# A helical minibinder against a Bacteroidota START-like domain-containing protein

Target sequence: MLKHFEFNTKLFFLRHYTLLKTVIMASISTSRTKLELEYALRSSPNILYQYISNPSGLQNWFADHVGVKNGENYKFKWDDGTEMDALLVKAVTSKYVRFKIVDAVDTDEFLEFRIQQDAITLDIDLIITEFVNSGDEESAASIWDAAVDSLRFTIGA

Starting binder sequence: MDEFEAFAEAMARPLRELERKVRSAEAEARRRGRPPSRQLREAAEDLRDFTRAFYAALDEYRRRKRQ

Predicted starting complex, target first:
Amino acid sequence: MLKHFEFNTKLFFLRHYTLLKTVIMASISTSRTKLELEYALRSSPNILYQYISNPSGLQNWFADHVGVKNGENYKFKWDDGTEMDALLVKAVTSKYVRFKIVDAVDTDEFLEFRIQQDAITLDIDLIITEFVNSGDEESAASIWDAAVDSLRFTIGA
Amino acid sequence: MDEFEAFAEAMARPLRELERKVRSAEAEARRRGRPPSRQLREAAEDLRDFTRAFYAALDEYRRRKRQ
Repeated sequence: MLKHFEFNTKLFFLRHYTLLKTVIMASISTSRTKLELEYALRSSPNILYQYISNPSGLQNWFADHVGVKNGENYKFKWDDGTEMDALLVKAVTSKYVRFKIVDAVDTDEFLEFRIQQDAITLDIDLIITEFVNSGDEESAASIWDAAVDSLRFTIGA
Repeated sequence: MDEFEAFAEAMARPLRELERKVRSAEAEARRRGRPPSRQLREAAEDLRDFTRAFYAALDEYRRRKRQ
């Protein structure tokens, strides 16, 4: 009798797992698009880099709580209970940081903060790149607008 | 470790990975100011039910094994 229980139970869960995975993946599968936003800021590359490259800097404007393990394993938390795990994959002082988002649907997706300075006018831009569901571009941009407004306030620009 | 216990251990990792993907999708919807879709909410509930049934079956197996 135990052998029948084992056999029937294994078949039941293997079969239903396959169906469940298919339904789940279909329910989260959407067209993904790259969103690239540009924000003019009154700052310098060195100052701005301090707000994109470490936990305390990011905690001022991007997320409510920021932790890091081993210098590269970031956890971002918001007061509504939202969390995001990210791996810092590249950082170039006063230029940019790039994070790989853990458990992103597409493993090629990233979050990047890039600092550009015009060679002639010396104007500073923060370029934010992420990936969003098609159709969410405007709501995502509104969220970034609010975060960057907070960044402007913190920097005193 | 017997064959059924090995099966259960092999199933646990895919289940945790699916749970993480569902949580990630729910979190992104919330960050964008939109509720999760009905399909996503139903799928998340089905995953919880499956996981509960799975561990209940493992407990039942262990009970029968002791007998």

The site on this START-like domain-containing protein ran along a helical stretch from Leu2 to Ile28. It continued over strand residues such as Arg32 and Glu130, a loop around Asp103, and a helical patch around Ala140. The 67-residue binder met it with two helices joined by a loop.

Every structure and outcome here is a prediction, with no measured affinity behind it. Each mutant was made from, and compared with, the current lead, meaning the best design up to that point. All substitutions were in the binder.

## The Asp103 loop and the Ala140 patch

Ser24His, in helix 1, was predicted to improve binding and became the current lead. Serine had only grazed target Asp103, whereas the larger imidazole ring rested against it, probably filling spare room. Nearby, binder Lys21 gained a hydrogen bond to the backbone of target Ala104.

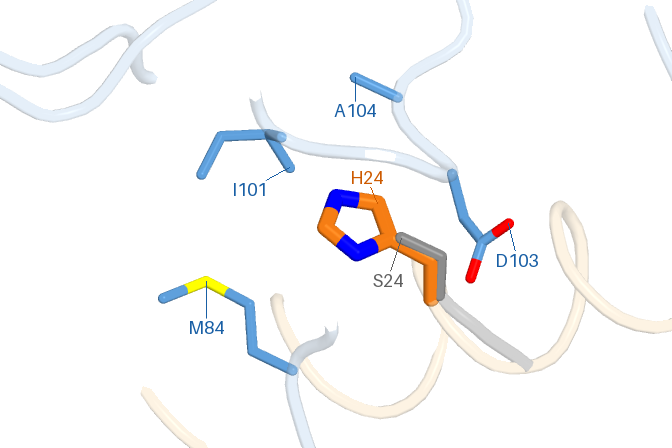
Ser24His beside target Asp103 and Ala104, with the old side chain in gray, the new one in orange and target residues in blue. In every panel, a dashed line is a polar contact in that particular model; the text goes by what most predictions agree on, which may be fewer bonds.

Arg32Leu with Asp46Leu came out ahead in the prediction, and both were carried forward. At the end of helix 1, Leu32 gave up arginine's salt bridge to target Glu130 and lay against Asp136, Ser139 and Ala140, while binder Arg31 took over the bridge. In helix 2, Leu46 met target Leu20 and Val23, a nonpolar surface the aspartate had hardly reached. Either substitution could have supplied the gain.

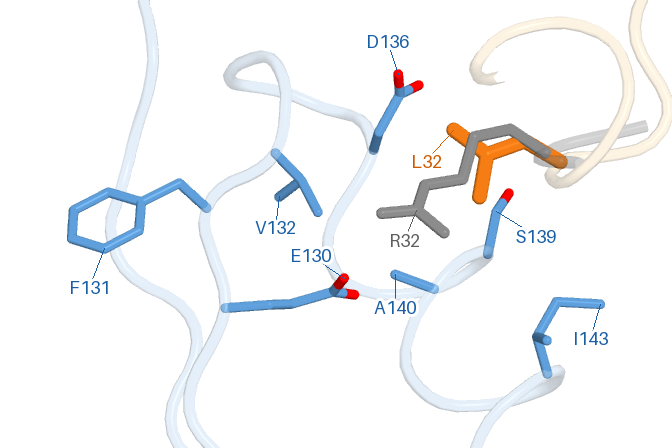
Arg32Leu with target Glu130, Asp136, Ser139 and Ala140.

## Helix 1 and the start of helix 2

The modelled interaction got weaker with Phe7Trp and Met11Trp. In helix 1, position 7 lost target Leu14 and position 11 lost target Phe13, and the salt bridge from binder Glu3 to target Lys10 disappeared. The bulky indoles may have fitted poorly against the target helix.

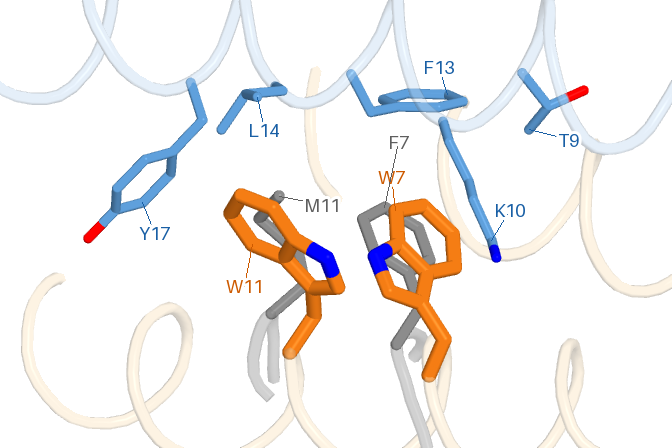
Phe7Trp and Met11Trp facing target Lys10, Phe13, Leu14 and Tyr17.

Glu28Ile scored far below the current lead in the prediction. The helix 1 glutamate had paired with target Arg32, and isoleucine found no lasting partner. Binder Arg31 also lost its bridge to target Glu130, suggesting that the acid supported a wider network of charges.

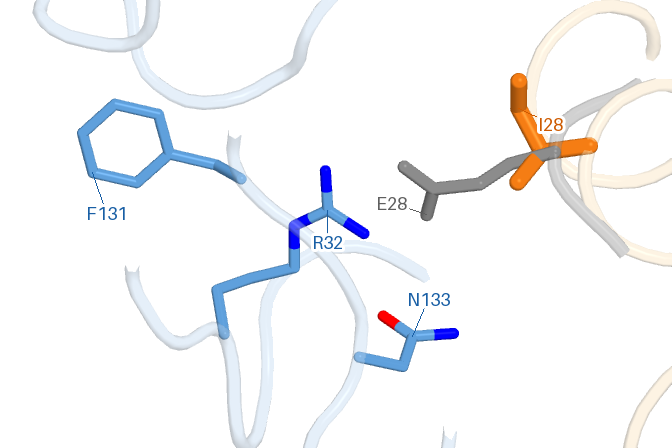
Glu28Ile near target Arg32, Phe131 and Asn133.

Gln39His left predicted binding about the same and was not kept. Early in helix 2, glutamine had leaned on target Ser27, which histidine only brushed. That contact seemed to contribute little.

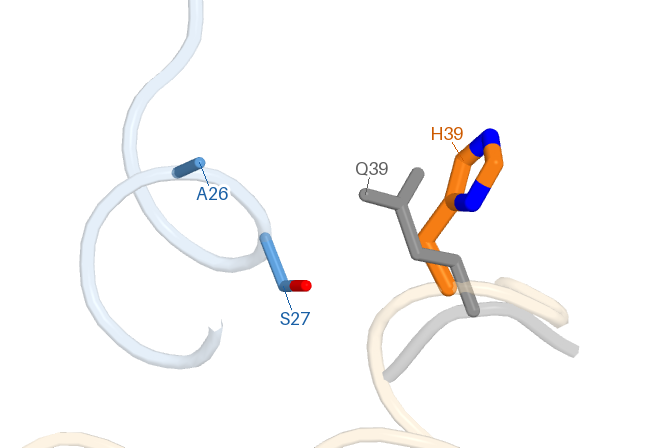
Gln39His beside target Ala26 and Ser27.

## Position 32 and the middle of the interface

For Pro14Asn with Leu32Phe the predicted effect was positive, and this mutant became the current lead. Asn14 stayed against target Tyr17, as proline had, and may have let helix 1 form more regularly. Phe32 kept leucine's partners and extended to target Val132 and Ile143, nonpolar side chains well suited to an aromatic ring. The pair did not reveal each substitution's share.

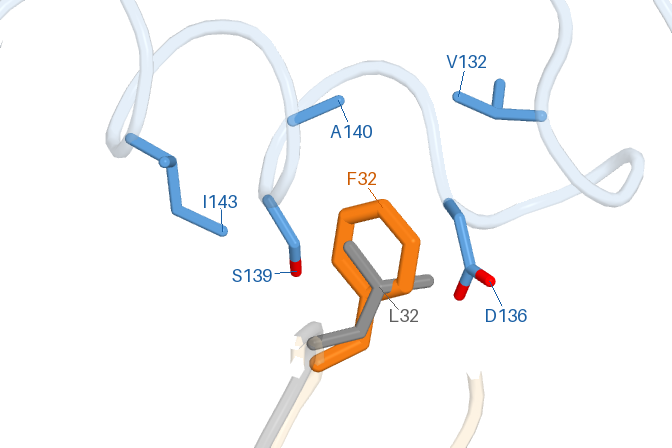
Leu32Phe among target Val132, Asp136, Ser139, Ala140 and Ile143.

Leu18Pro with Phe32Tyr was predicted to impair binding severely. Leu18 had nestled among target Tyr17, Leu20 and Lys21, while proline made only glancing contact and could have distorted helix 1. Tyr32 hydrogen-bonded to target Glu130, but binder Arg31 lost its bridge there. Either change might have been responsible.

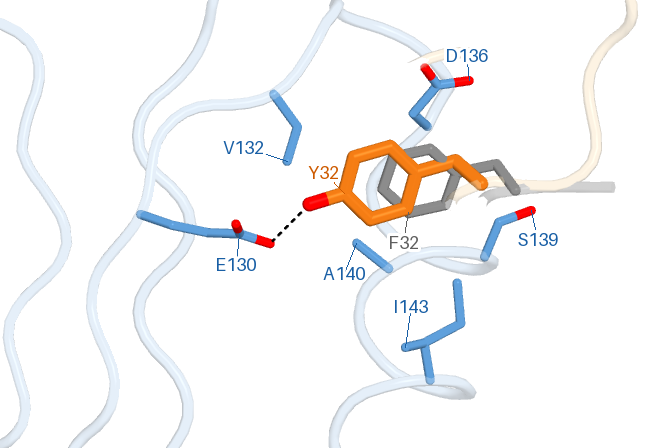
Phe32Tyr with target Glu130, Val132, Ala140 and Ile143.

Glu28Asp with Phe50Met came out far behind in the prediction. Asp28 still paired with target Arg32, and Met50, in helix 2, still touched target Phe13, His16, Tyr17 and Leu20. Those unchanged partners did not explain the drop, although binder Lys21 lost its hydrogen bond to target Ala104. A shorter acid or a flexible replacement for the ring may have shifted the fit.

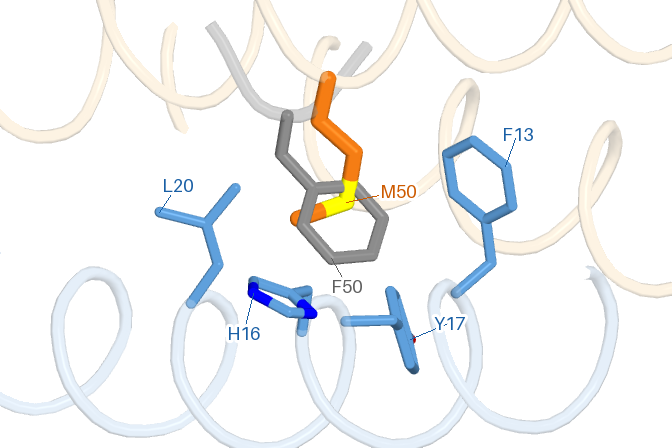
Phe50Met against target Phe13, His16, Tyr17 and Leu20.

The predicted effect of Glu3Arg with Leu47Phe was strongly negative. Reversing the charge at position 3 removed the salt bridge to target Lys10 and plausibly introduced repulsion. In helix 2, Phe47 pressed more closely than leucine on target Leu20 and Ile24, but neighbouring binder Leu46 lost target Val23.

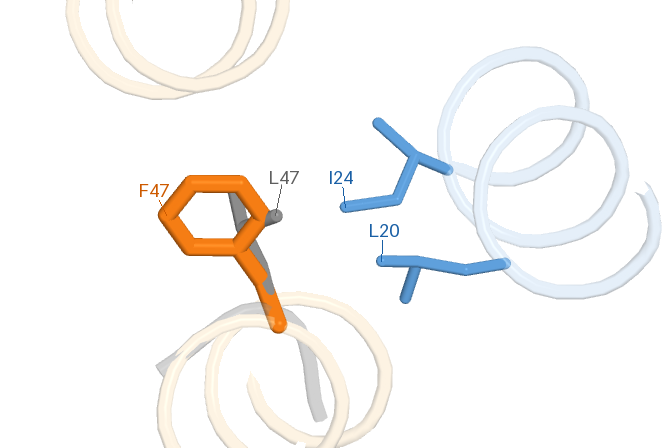
Leu47Phe next to target Leu20 and Ile24.

With Lys21Ile and Phe32Ala, the modelled interaction became much weaker. Ile21 touched target Ala104 but could not donate lysine's hydrogen bond, and it lost target Met25. Ala32 made a backbone hydrogen bond to target Ser139 while leaving the ring's nonpolar partners uncovered. Both losses could have mattered.

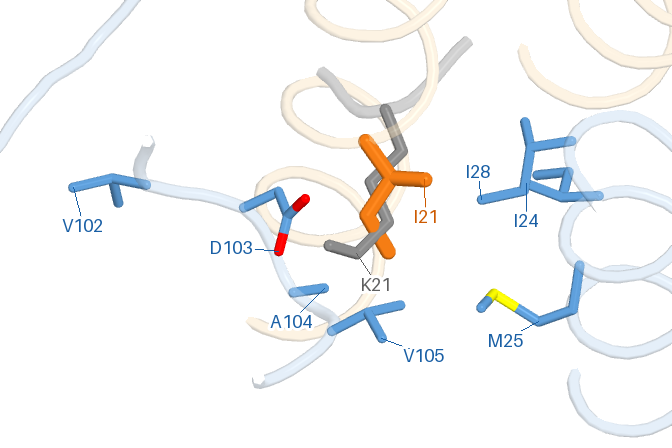
Lys21Ile near target Met25, Ile28 and Ala104.

Phe32Arg, restoring the starting residue on its own, scored far below the current lead in the prediction. Arginine regained target Glu130, but binder Arg31 lost it, and the contacts with target Val132, Ser139 and Ile143 vanished. Covering this patch appeared more valuable than adding another positive charge beside Arg31.

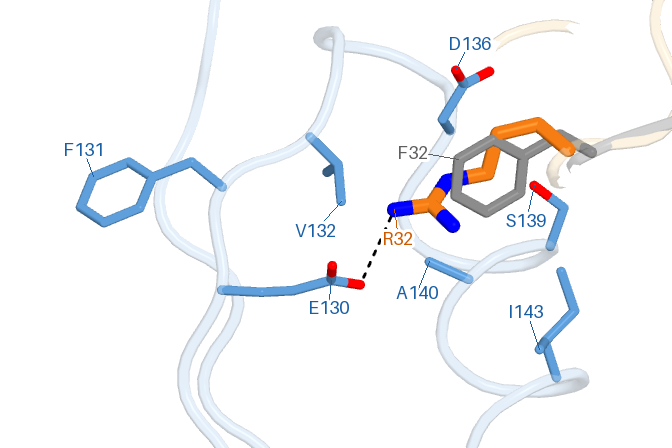
Phe32Arg with target Glu130, Val132, Asp136 and Ile143.

## The Lys10 end and the aromatic contacts

Phe7Trp alone was predicted to impair binding. The indole kept target Lys10 and reached Thr9 and Phe13, but left Leu14. Since the earlier tryptophan mutant had also lost Leu14, the smaller ring seemed the better match for that spot.

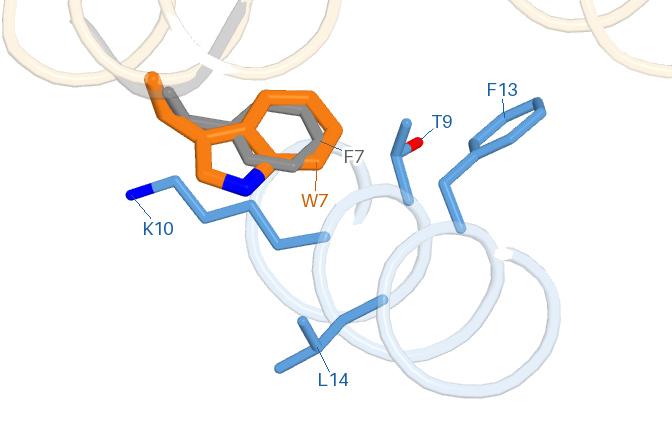
Phe7Trp beside target Thr9, Lys10, Phe13 and Leu14.

Phe7Ile with Phe50Thr fell far behind in the prediction. Ile7 scarcely reached target Lys10, and Thr50 kept target Leu20 but lost Phe13, His16 and Tyr17. Both smaller, β-branched side chains probably left gaps where flat rings had lain.

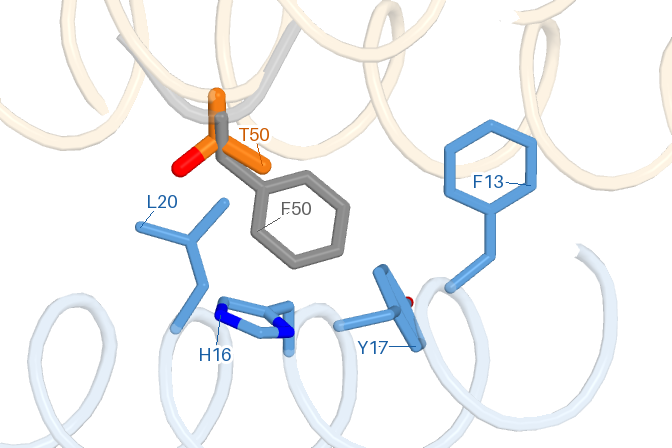
Phe50Thr facing target Phe13, His16, Tyr17 and Leu20.

Combining Phe32Arg with Gln39Glu made the modelled interaction far weaker. Binder Arg32 again took target Glu130 from binder Arg31 and withdrew from target Val132 and Ile143. Glu39, like the glutamine in this lead, merely skimmed target Ser27. The arginine alone had already caused a drop of this kind.

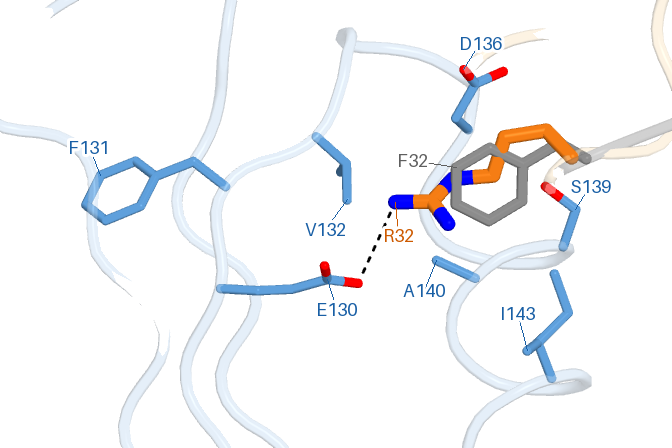
Phe32Arg near target Glu130, Val132, Ala140 and Ile143.

Phe7Trp with Phe32Leu had a negative predicted effect. Trp7 again lost target Leu14, and Leu32 fell short of target Val132 and Ile143. Tryptophan alone had also come out behind, so leucine's own cost remained unclear, but it appeared better tolerated than arginine.

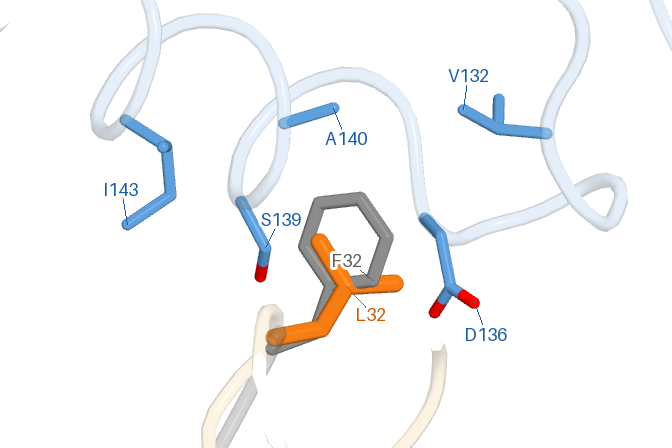
Phe32Leu with target Val132, Asp136, Ala140 and Ile143.

Phe7Trp with Lys21Leu was predicted to impair binding greatly. Trp7 shifted as before, while Leu21 exchanged target Met25 and the Ala104 hydrogen bond for contact with Ile28 and Val105. The drop exceeded that of tryptophan alone, suggesting that nonpolar packing could not replace lysine's anchor.

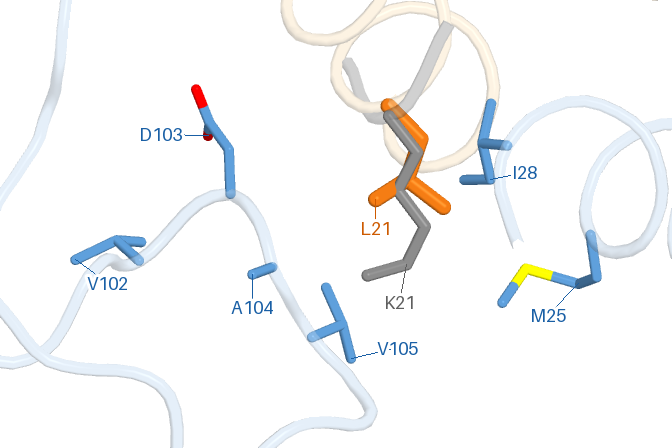
Lys21Leu among target Met25, Ile28, Ala104 and Val105.

## The binder loop and the flanking helices

Arg34Ala came out behind in the prediction. From the binder's loop, arginine had formed a salt bridge with target Asp136, whereas alanine made no persistent contact. The charge pair probably helped secure this end of the interface.

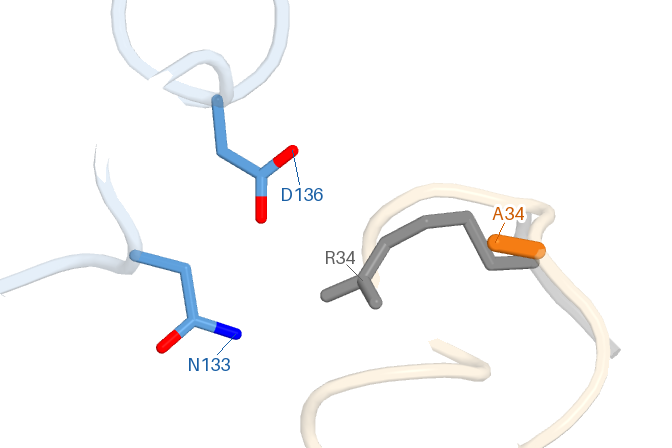
Arg34Ala near target Asn133 and Asp136.

For Lys21Leu with Phe50Tyr, the predicted effect was sharply negative. Leu21 touched target Ile28 but again lacked the hydrogen bond to Ala104. Tyr50 kept phenylalanine's partners and added a hydrogen bond to the backbone of target Phe13. The missing lysine was a plausible cause, though tyrosine was never tested alone.

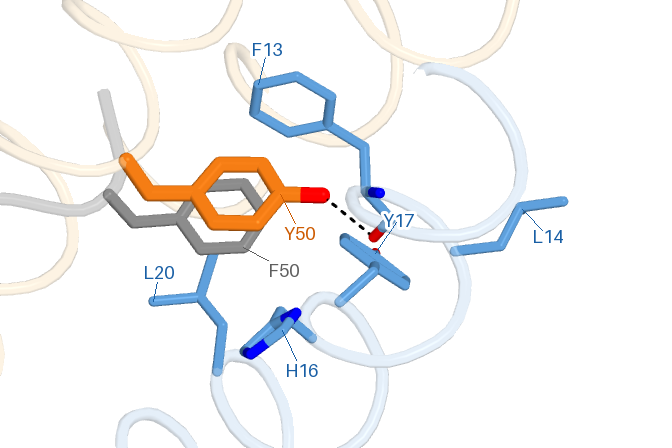
Phe50Tyr against target Phe13, His16, Tyr17 and Leu20.

Glu26Gln with Gln39Glu scored far below the current lead in the prediction. Position 26, in helix 1, had no stable target contact with either residue, and position 39 remained at the fringe of target Ser27. The contacts offered no explanation.

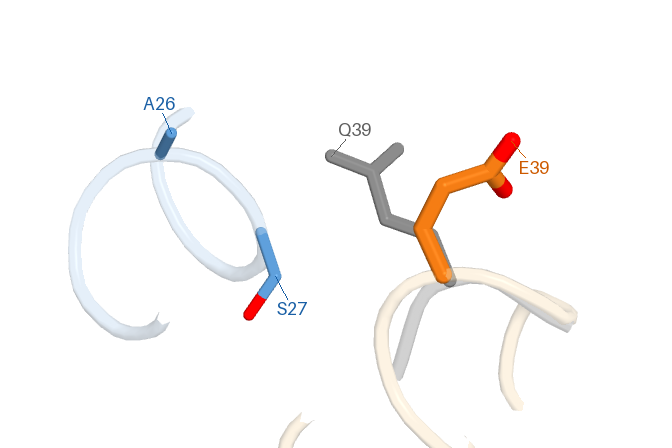
Gln39Glu beside target Ala26 and Ser27.

## What the target asked of a binder

The best design carried Pro14Asn, Ser24His, Arg32Phe and Asp46Leu. It scored far above the starting binder in the prediction, and its interface was modelled with confidence.

Final binder sequence: MDEFEAFAEAMARNLRELERKVRHAEAEARRFGRPPSRQLREAAELLRDFTRAFYAALDEYRRRKRQ

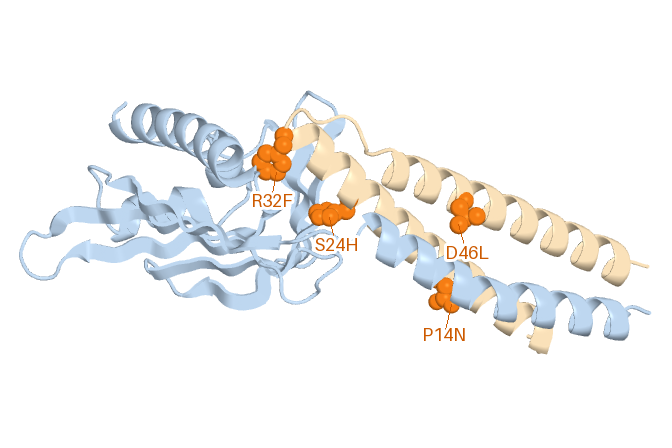
The final complex, with the target in pale blue, the binder in pale orange and side chains that differ from the start as orange spheres.

The predictions favored a nonpolar face along the target's Phe13–Val23 stretch, supplied by binder Phe7, Met11, Leu18, Leu46 and Phe50. They also favored phenylalanine at binder position 32, covering target Val132, Ala140 and Ile143, and histidine at 24 against target Asp103. Binder Phe4, Phe54 and Tyr61 extended the packing but were never varied.

Around that face, the favored design matched polar partners: binder Glu3 with target Lys10, binder Glu28 with target Arg32, binder Arg31 with target Glu130, and binder Arg34 with target Asp136. Binder Lys21 added its hydrogen bond to the backbone of target Ala104.

Substitutions tested singly argued against tryptophan at 7, isoleucine at 28, arginine at 32 and alanine at 34. With less certainty, the paired mutants argued against a positive charge at 3, proline at 18, nonpolar replacements for Lys21, and smaller side chains at 7, 32 and 50. Several poorly scoring mutants gained contacts with target Ile24, so the predictions favored preserving the well-fitted rings and polar anchors over simply touching more of the target.